Side-chain swaps in a minibinder against an HNH nuclease domain-containing protein

Target, an HNH nuclease domain-containing protein: MAWIRVGDTFNQAKEWTRAAELAIMRKDERLVDELKGVALSLYFQSAVSWSDYEISLGAAAIIIGQSRFDRVIADLKTIGVLSDLPPIDGVPRWKLLERKDFVHIIKEREKLMATKRKRDVNKGSLVVPVLLRDGSTCRYCGIDVNWKDNKNDDGGTFDHRCPEDETTVENFVVCCRGCNQLRGSIPDADMELPLLPAPVDPLYDDDLLKKISRWARVVKQTTKRMGIINPLEPHFAATDLTSSEATTNTNGYVQSEELSTSQVENDPRFPQDSRKDAGRGRVARKACSDSQSKQEHSITQPTPQEPSNSQLERDPLSESPQNAPHGHSANKTHEPARKRRRRRRGKN

Starting minibinder: GDDDDDNDENKRFLEFLIALLEELRDENSDDDEIQDELNFVIKEFKKAANNDDDDDSDDDIDNVMILLMLFFQEYPEEFQEFLKLLRERAS

Folding the sequences together gives this model.
């Protein structure tokens, strides 16, 4: 994926002067606005598709429409915004004007990844299920994390287990800063610091509850789907201490209307499901799901192989190097938009 | 800076996109997840439109355009709705 930057002098470009001449000669006072709207749409499309100023026949047809297609393509070529490219398999395609003071398509991996991390931690449909599954406990060393601390090793954060893949509930986990930094500094992190199972009774402390409260409707939907009590409900949120009973007590809810009893919590399926079909063909995501899946881990779970424990490691947490069996699996990863488009466009 | 010379055009473009995003949000008022994500994107766009620091303003613009493209990549139907609004309002 790339992004666009519109130049400061875009509206004064000579290409629009040529468009205005065409508009006058044809007595078509809407032509300049039409061509600007189409051009910007084509630039957005090329950036989203990672096509680097190229436009396929199908993409152009969807944006322009069939009835005006030939005219708009010809006009965009006449004013200099499009040029022909050699066809592929007899199918025409075009290149958009590449000039920074007009529209610039930019791809810069580090900036893209940094902004993606900022988005992920602000996405309720991702953060809420992850926090409700893991609670305030590190998924690598088991300590309770401190969400108010961004300096010390016990500070809470999230770890993306497959940073090249699209982020999913399955590949995003609660983590202490110590383990997060340690995993980032060693090349075989999944082997040296394996992922612990999701806790059976996740810790919902006050800081976690405050963190998810901005997404109250997502919390309500997610807890119904997981078959657990909504921890933002007043009775539960009173932190009644021996919460475990309260939880048990609300057990009576279990059956309620939404039923779900099983496969709830740790159900990575939820997100997967949405992708399986659609012919999404996401790539990398698989790697993540598969690996973790697999079995090796699960079943054996190994008794674990001793993850680490070799314990002796003195400090339980900060240092355990990781050794996860890496649950690197692919997820829906990958490029979505294109897929869908492809499917429906390719035929037109 | 202001400063005004080039920042005014960048600010006008961001404000144009904010208006389109607000229309897109209104057209999807019944989808809480889309509302939540569009509200976040719009908030970041408004911050970028109001940033007066020239050294950071280019980075802010890039960051919000990246957020927007990430949204479009995940929500392709809303991307096409946005492109349609863009074509209708490009004047």
């Amino acid at each position: 994926m790339a992004w666009i930057r519109v130049g400061d002098t875009f509206n004064q470009a000579k290409e629009w002067t040529r468009a205005a001449e065409l508009a006058i000669m044809r007595k078509d006072e809407r032509l300049v606005d039409e061509l600007k709207g189409v051009a910007l749409s084509l630039y957005f499309q090329s950036a989203v598709s990672w096509s680097d100023y190229e436009i396929s026949l199908g993409a152009a047809a969807i944006i322009i429409g069939q009835s005006r297609f030939d005219r708009v393509i010809a006009d965009l070529k006449t004013i200099g915004v499009l040029s022909d490219l050699p066809p592929i398999d007899g199918v025409p395609r075009w290149k958009l004007l590449e000039r920074k003071d007009f529209v610039h398509i930019i791809k810069e991996r580090e900036k893209l990844m940094a902004t993606k991390r900022k988005r992920d931690v602000n996405k309720g449909s991702l953060v809420v299920p992850v926090l409700l599954r893991d609670g305030s406990t590190c998924r690598y060393c088991g300590i309770d994390v401190n969400w108010k601390d961004n300096k010390n090793d016990d500070g809470g954060t999230f770890d993306h287990r497959c940073p090249e893949d699209e982020t999913t509930v399955e590949n995003f986990v609660v983590c202490c800063r110590g383990c997060n930094q340690l995993r980032g500094s060693i090349p075989d992190a999944d082997m040296e610091l394996p992922l612990l199972p999701a806790p059976v009774d996740p810790l919902y402390d006050d800081d976690l509850l405050k963190k998810i409260s901005r997404w109250a409707r997502v919390v309500k939907q997610t807890t119904k789907r997981m078959g657990i009590i909504n921890p933002l409900e007043p009775h539960f949120a009173a932190t009644d201490l021996t919460s475990s009973e309260a939880t048990t007590n609300t057990n009576g809810y279990v059956q309620s209307e939404e039923l779900s009893t099983s496969q709830v919590e740790n159900d990575p399926r939820f997100p997967q499901d949405s992708r399986k079909d659609a012919g999404r063909g996401r790539v990398a995501r698989k790697a993540c799901s598969d690996s973790q899946s697999k079995q090796e881990h699960s079943i054996t779970q190994p008794t674990p192989q001793e993850p680490s424990n070799s314990q002796l490691e003195r400090d339980p947490l900060s240092e355990s190097p990781q050794n996860a069996p890496h649950g690197h699996s692919a997820n829906k990863t990958h490029e979505p938009a294109r897929k869908r488009r492809r499917r429906r466009r390719g035929k037109n | 800076g202001d400063d005004d010379d080039d920042n005014d055009e960048n600010k006008r473009f961001l404000e144009f996109l904010i208006a389109l995003l607000e229309e897109l949000r209104d057209e999807n008022s019944d989808d809480d997840e889309i509302q939540d994500e569009l509200n976040f994107v719009i908030k970041e766009f408004k911050k970028a439109a109001n940033n007066d620091d020239d050294d950071d303003s280019d980075d802010d613009i890039d960051n919000v355009m990246i957020l927007l493209m990430l949204f479009f990549q995940e929500y392709p139907e809303e991307f096409q709705e946005f492109l349609k609004l863009l074509r209708e309002r490009a004047s």

All structures and changes in binding described here are computed predictions, not measurements.

1. The first candidate is F72W+A90R. Binder F72 rests against target F44 and V48, while binder A90 only grazes target D33 and G37. Predicted binding is weaker, so the starting sequence remains the working design. The binder sits differently, and neither new side chain keeps a steady contact. Tryptophan may be too bulky for the spot that phenylalanine fills, although the arginine could also be responsible.

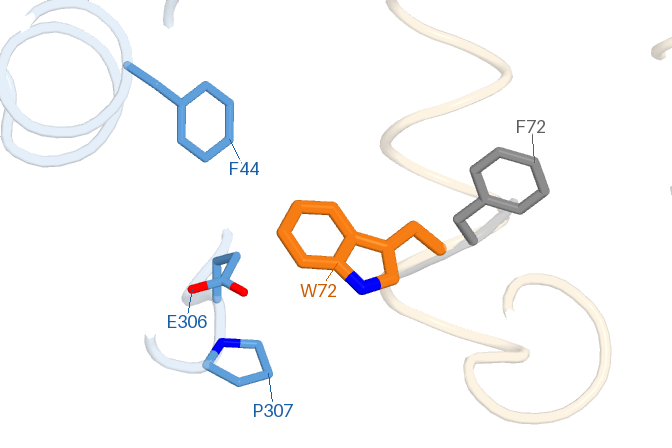
F72W near target F44, E306 and P307, with the old binder overlaid on the new pose, the old side chain gray, the new one orange and target residues blue. Each close-up shows one of several predicted models, with close polar atoms joined by dashes; the description keeps to bonds found in a majority of the models.

2. In E33Q+D62E, binder E33 starts out hydrogen-bonded to target S125. Binder D62 hydrogen-bonds to target W3 and forms salt bridges with R5 and K111. The predicted effect is strongly negative. Q33 preserves its contacts, but E62 loses the hydrogen bond and the R5 bridge and comes near the like charge of target E108. This suggests that aspartate's shorter reach matters here as well as its charge.

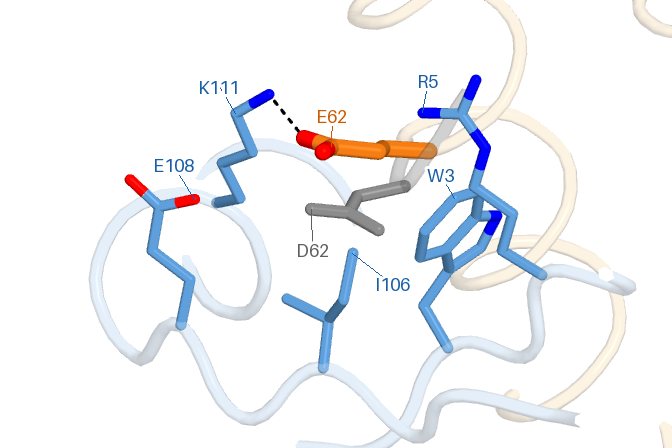
D62E among target W3, R5, I106, E108 and K111.

3. F72Y+E74K alters the binder ring lying against target F44 and V48, and the glutamate paired with target R119 and K123. Predicted binding is much weaker. Y72 keeps V48 and hydrogen-bonds to target Q45, but leaves F44. K74 reaches target E166 while sitting close to K123. Trading salt bridges for repulsion is a likely cost, though the tyrosine's share cannot be separated.

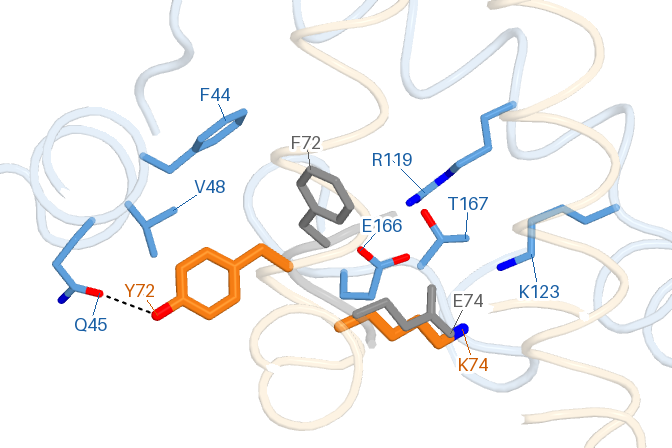
F72Y+E74K with target F44, Q45, V48, R119, K123 and E166.

4. The next candidate is E9K+F82L. Binder E9 only brushes target D8 and N11, whereas binder F82 leans on target F44. The pair has a large negative predicted effect. K9 stays marginal, L82 has no steady partner, and binder N10 and F13 lose their contacts with target D8 and V6. Leucine is still hydrophobic, but probably lacks the reach and flat face needed to meet F44.

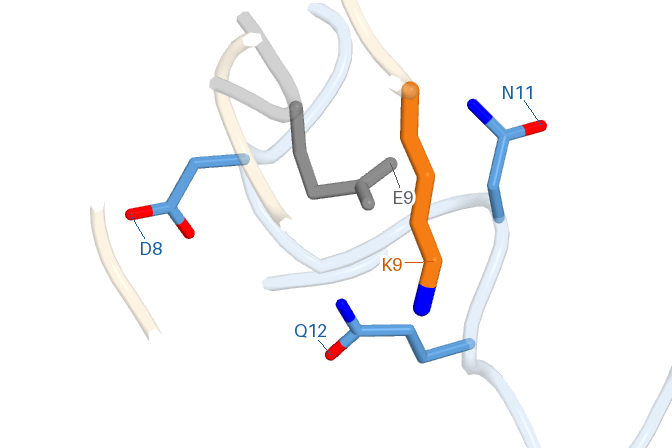
E9K beside target D8, N11 and Q12.

5. L67K+M69E puts charges into the binder's third helix. L67 lies against target T115 and R119, and M69 nestles among target M1, W3 and F44. Binding is predicted to be far weaker. No reliable arrangement of the complex emerges, so the new contacts are unknown. Plausibly, lysine is repelled by R119, and glutamate pays heavily to shed water among nonpolar neighbors.

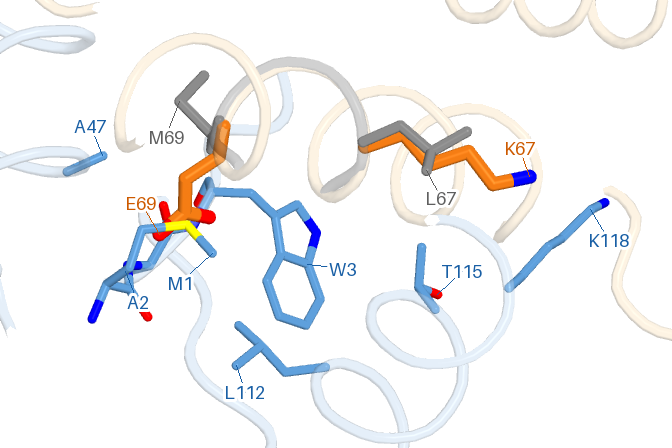
L67K+M69E overlaid on the working design's pose, near target M1, W3, A47, L112, T115 and K118.

6. N10D+D59Q changes a binder asparagine that hydrogen-bonds to target D8 and an aspartate that pairs with target K111. The predicted effect is negative. D10 now faces the like charge of D8, and Q59 makes no lasting contact. The binder's net charge is unchanged, so the likely lesson is that the placement of a charge counts.

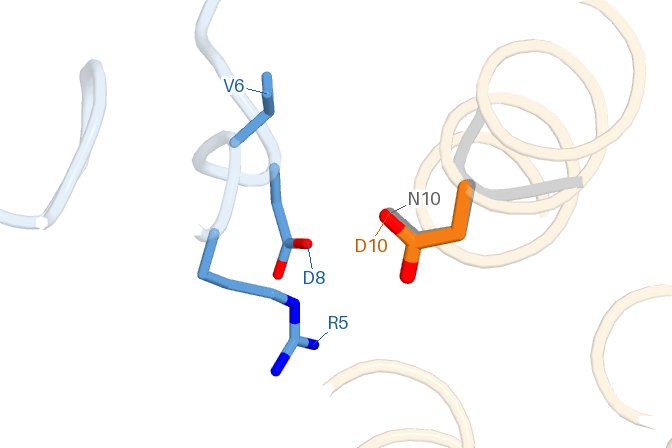
N10D near target R5, V6 and D8, with the old binder overlaid on the new pose.

7. E37L+E44Y replaces two acids in the binder's second helix. E37 forms salt bridges with target R119 and K123, and E44 with target K118. Predicted binding comes out much weaker. The binder cannot be placed with confidence, leaving no new contacts to read. Lost attraction to this basic stretch of the target is a reasonable explanation, but neither swap can be blamed individually.

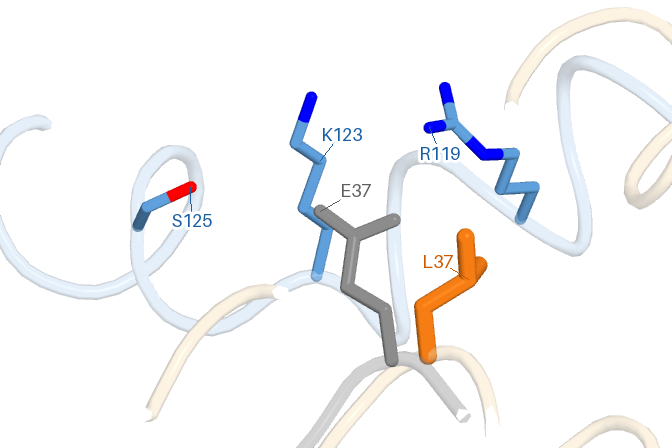
E37L overlaid on the working design's pose, beside target R119, K123 and S125.

8. E44L+F79L again changes the binder's partner for target K118, along with a ring that touches target F44, Q45 and V48. The predicted effect is large and negative. L44 hardly reaches K118, L79 retains only V48, and binder F72 slips off target F44. Both the missing salt bridge and the thinner aromatic packing probably contribute.

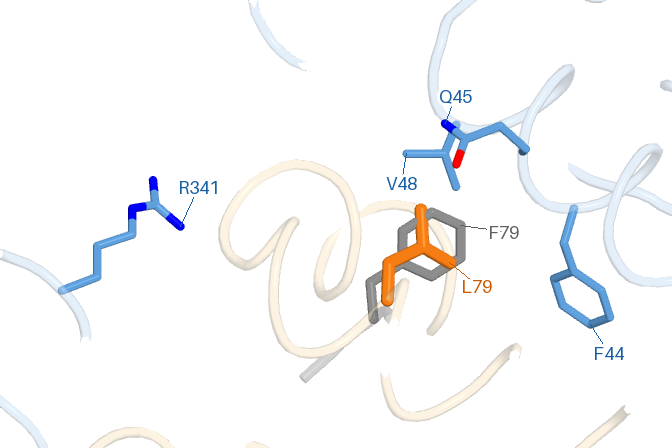
F79L with target F44, Q45, V48 and R341.

9. E37T+F79E revisits the binder glutamate bridging target R119 and K123 and the phenylalanine over target F44, Q45 and V48. Much weaker binding is predicted. Neither new residue holds a steady contact, and the shifted binder also loses contacts with target V6, D8 and R217. A carboxylate seems poorly suited to the largely nonpolar patch under position 79, though the lost salt bridges may matter too.

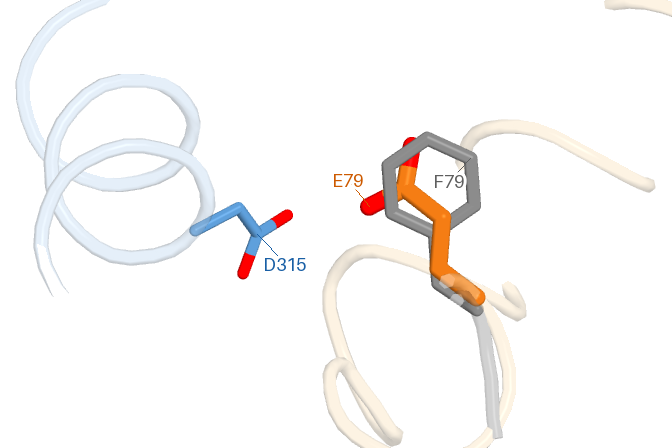
F79E near target D315, with the old binder overlaid on the new pose.

10. A19P+I34V changes residues in the binder's first and second helices, neither in steady contact with the target. The predicted effect is positive, and this candidate becomes the working design. P19 and V34 make no steady contact either, but the binder shifts. Its E9 meets target D8, F13 meets target I4, and N10 trades its hydrogen bond to target D8 for one to the V6 backbone. Binder L86 leaves target G37, and R87 loses its hydrogen bond to target S41. Proline tends to bend helices and may reposition the first one, but direct contacts do not explain the gain or assign it to either swap.

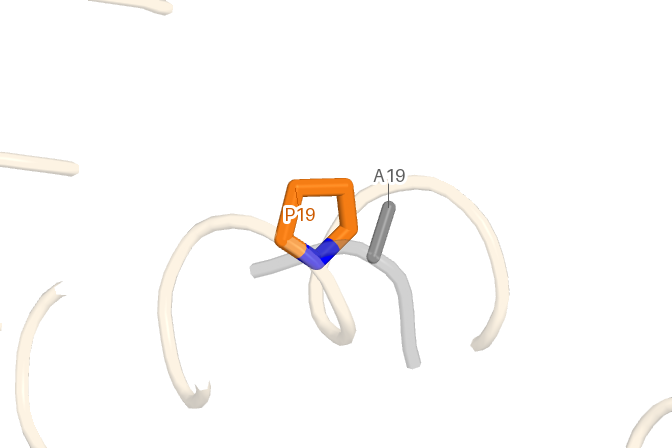
A19P, with no target residue close enough to be drawn.

11. E33D+F82V shortens two side chains of the new working design: E33, which lies against target S125, and F82, which touches target F44. Predicted binding is far weaker. D33 hydrogen-bonds to S125, but V82 loses F44, and binder F13 comes away from target I4 and V6. As with leucine in candidate 4, a smaller aliphatic residue appears unable to stand in for the ring at 82.

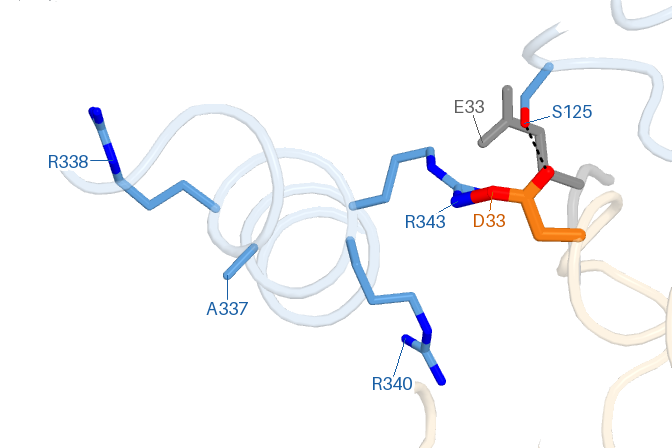
E33D with target S125, A337, R338, R340 and R343.

12. In E33T+L86S, binder E33 again begins against target S125, and binder L86 sits among target L40, S41 and F44. A strongly negative effect is predicted. T33 only skims S125, and S86 has no stable contact. Serine is probably too small and polar to cover this face of the target helix, although the threonine may add to the loss.

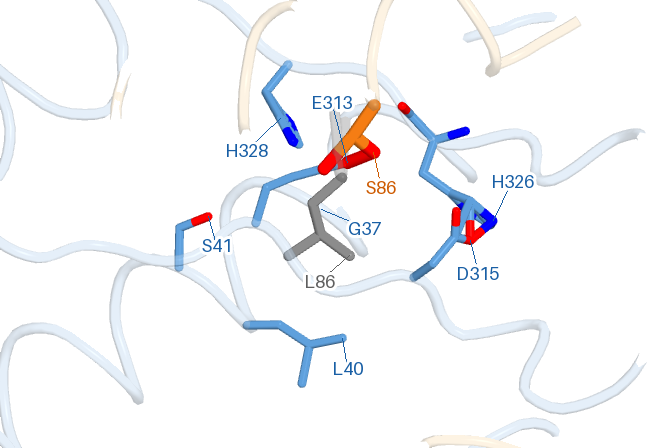
L86S with target G37, L40, S41, E313 and D315.

13. Next comes E37L+R87Q. In the working design, binder E37 now touches target K123 without its earlier salt bridges. Binder R87 lies along target G37, V38, S41 and I63 and hydrogen-bonds to the I63 backbone. Predicted binding is stronger, and both swaps join the working design. L37 still touches K123. Q87 keeps G37, V38 and the backbone bond, and adds a hydrogen bond to target R68. A neutral amide probably suits that positive neighbor better than arginine does, though neither swap is tested alone. E37L also appears in candidate 7, so its different companion swap or the stronger ionic role of E37 there may explain the contrast.

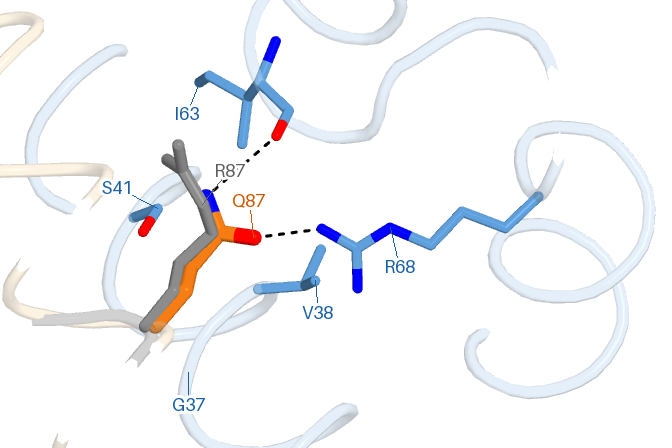
R87Q among target G37, V38, S41, I63 and R68.

14. F79N+L86H acts on the binder's fourth helix, where F79 covers target F44, Q45 and V48, and L86 covers target L40, S41 and F44. The predicted effect is sharply negative. No dependable binding position is found. The likely cause is that two more polar side chains replace much of the hydrophobic surface facing F44, in keeping with the earlier swaps at these positions.

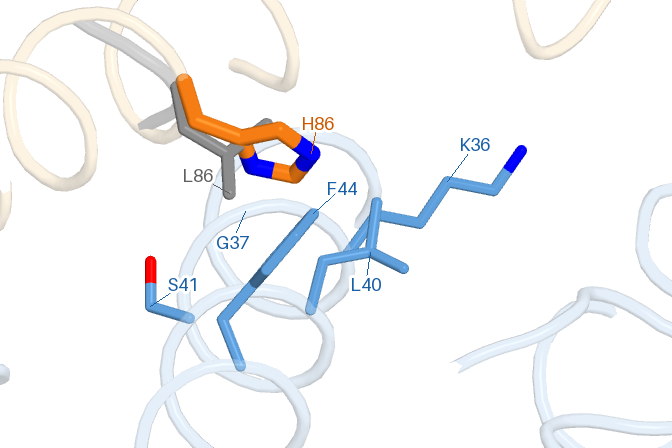
L86H overlaid on the working design's pose, near target K36, G37, L40, S41 and F44.

15. D2E+L70V combines a binder loop residue that has no steady target contact with a leucine touching target M1 and K116. This candidate has weaker predicted binding. E2 remains unengaged, and V70 keeps M1 but loses K116. Valine's shorter reach and lower preference for helices offer the simplest explanation, although an indirect effect of D2E is not excluded.

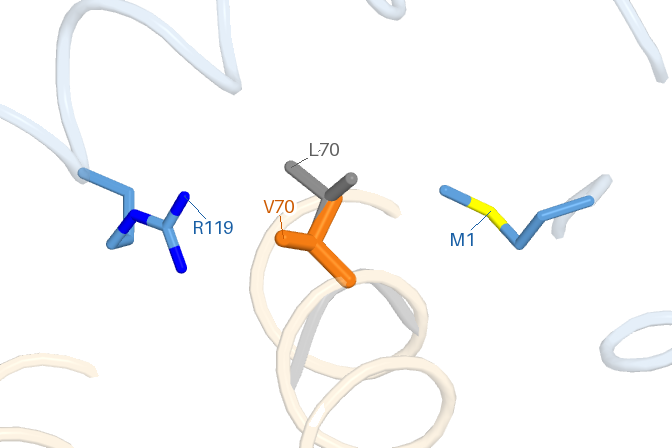
L70V near target M1 and R119, with the old binder overlaid on the new pose.

16. D31N+E78Q turns two binder acids into amides, one in a loop and one in the fourth helix. Neither has a regular partner on the target. Predicted binding is essentially unchanged, and the working design stays as it is. The binder shifts, but the amides find no partners either. These charges seem dispensable, presumably because they form no salt bridges with the target.

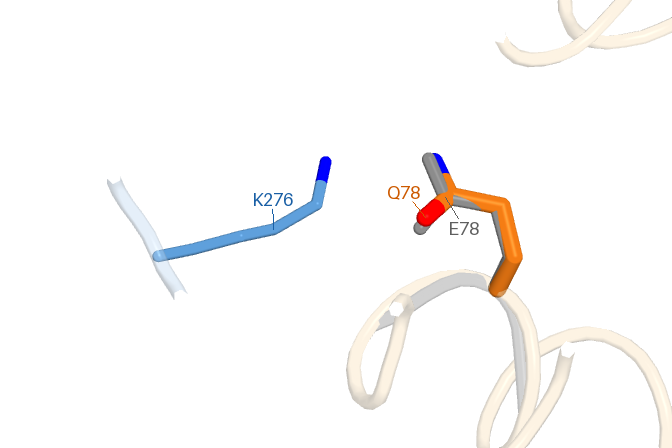
E78Q near target K276, with the old binder overlaid on the new pose.

17. In I66T+L83I, binder I66 starts out surrounded by target W3, K111, L112 and T115, while binder L83 touches target S41 and I63. Predicted binding is much weaker. I83 keeps the same partners, but T66 contacts only target M1 and T115, and binder N63 loses its hydrogen bond to T115. The contacts point toward position 66, where the smaller, polar threonine probably leaves a hydrophobic site underfilled.

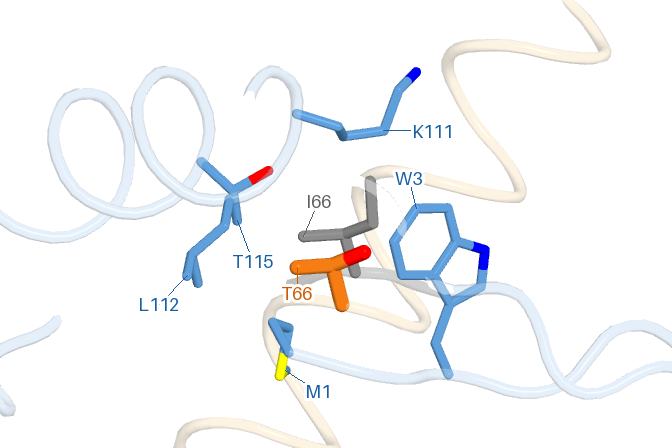
I66T among target M1, W3, K111, L112 and T115.

The best design overall is candidate 13, which carries A19P+I34V+E37L+R87Q. Its interface is modelled with confidence, and its predicted binding is far stronger than that of the starting minibinder.

Final design: GDDDDDNDENKRFLEFLIPLLEELRDENSDDDEVQDLLNFVIKEFKKAANNDDDDDSDDDIDNVMILLMLFFQEYPEEFQEFLKLLQERAS

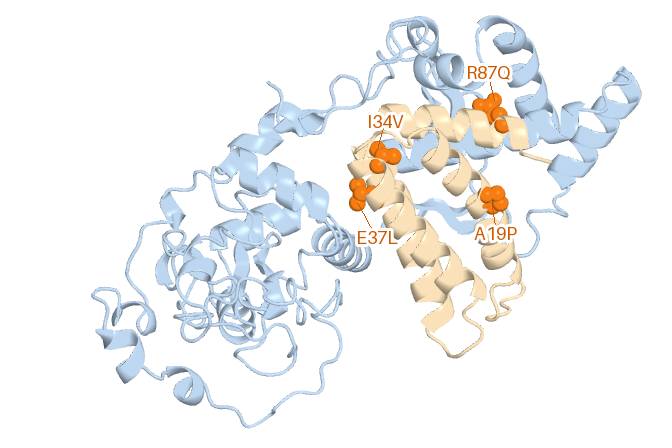
The whole final complex, with the target pale blue, the binder pale orange and the side chains from A19P+I34V+E37L+R87Q as orange spheres.

The predictions favor a binder that covers two adjoining hydrophobic areas with full-sized nonpolar side chains. Around target L40, F44 and V48, that means phenylalanines at binder positions 13, 72, 79 and 82 and leucine at 86. Across target M1, W3 and the helix bearing L112 and T115, it means binder M65, I66, L67, M69 and L70.

Around this core, the predictions favor polar residues matched to particular partners. Binder D58, D59 and D62 meet target R5 and K111, with the short aspartate apparently preferred at 62. Binder E44 meets target K118, and E74 meets target R119 and K123. A neutral glutamine at binder position 87 fits beside target R68, and position 37 can accept leucine in that setting. Binder P19 and V34 are favored as a pair despite having no steady target contact.

The predictions argue against shrinking the core side chains, making them polar or charged, removing the acids that face target K111 and K118, and placing like charges beside target D8, E108 or K123. Because every candidate combines two swaps, these preferences are inferences, best supported where different substitutions agree, as at binder positions 79, 82 and 86.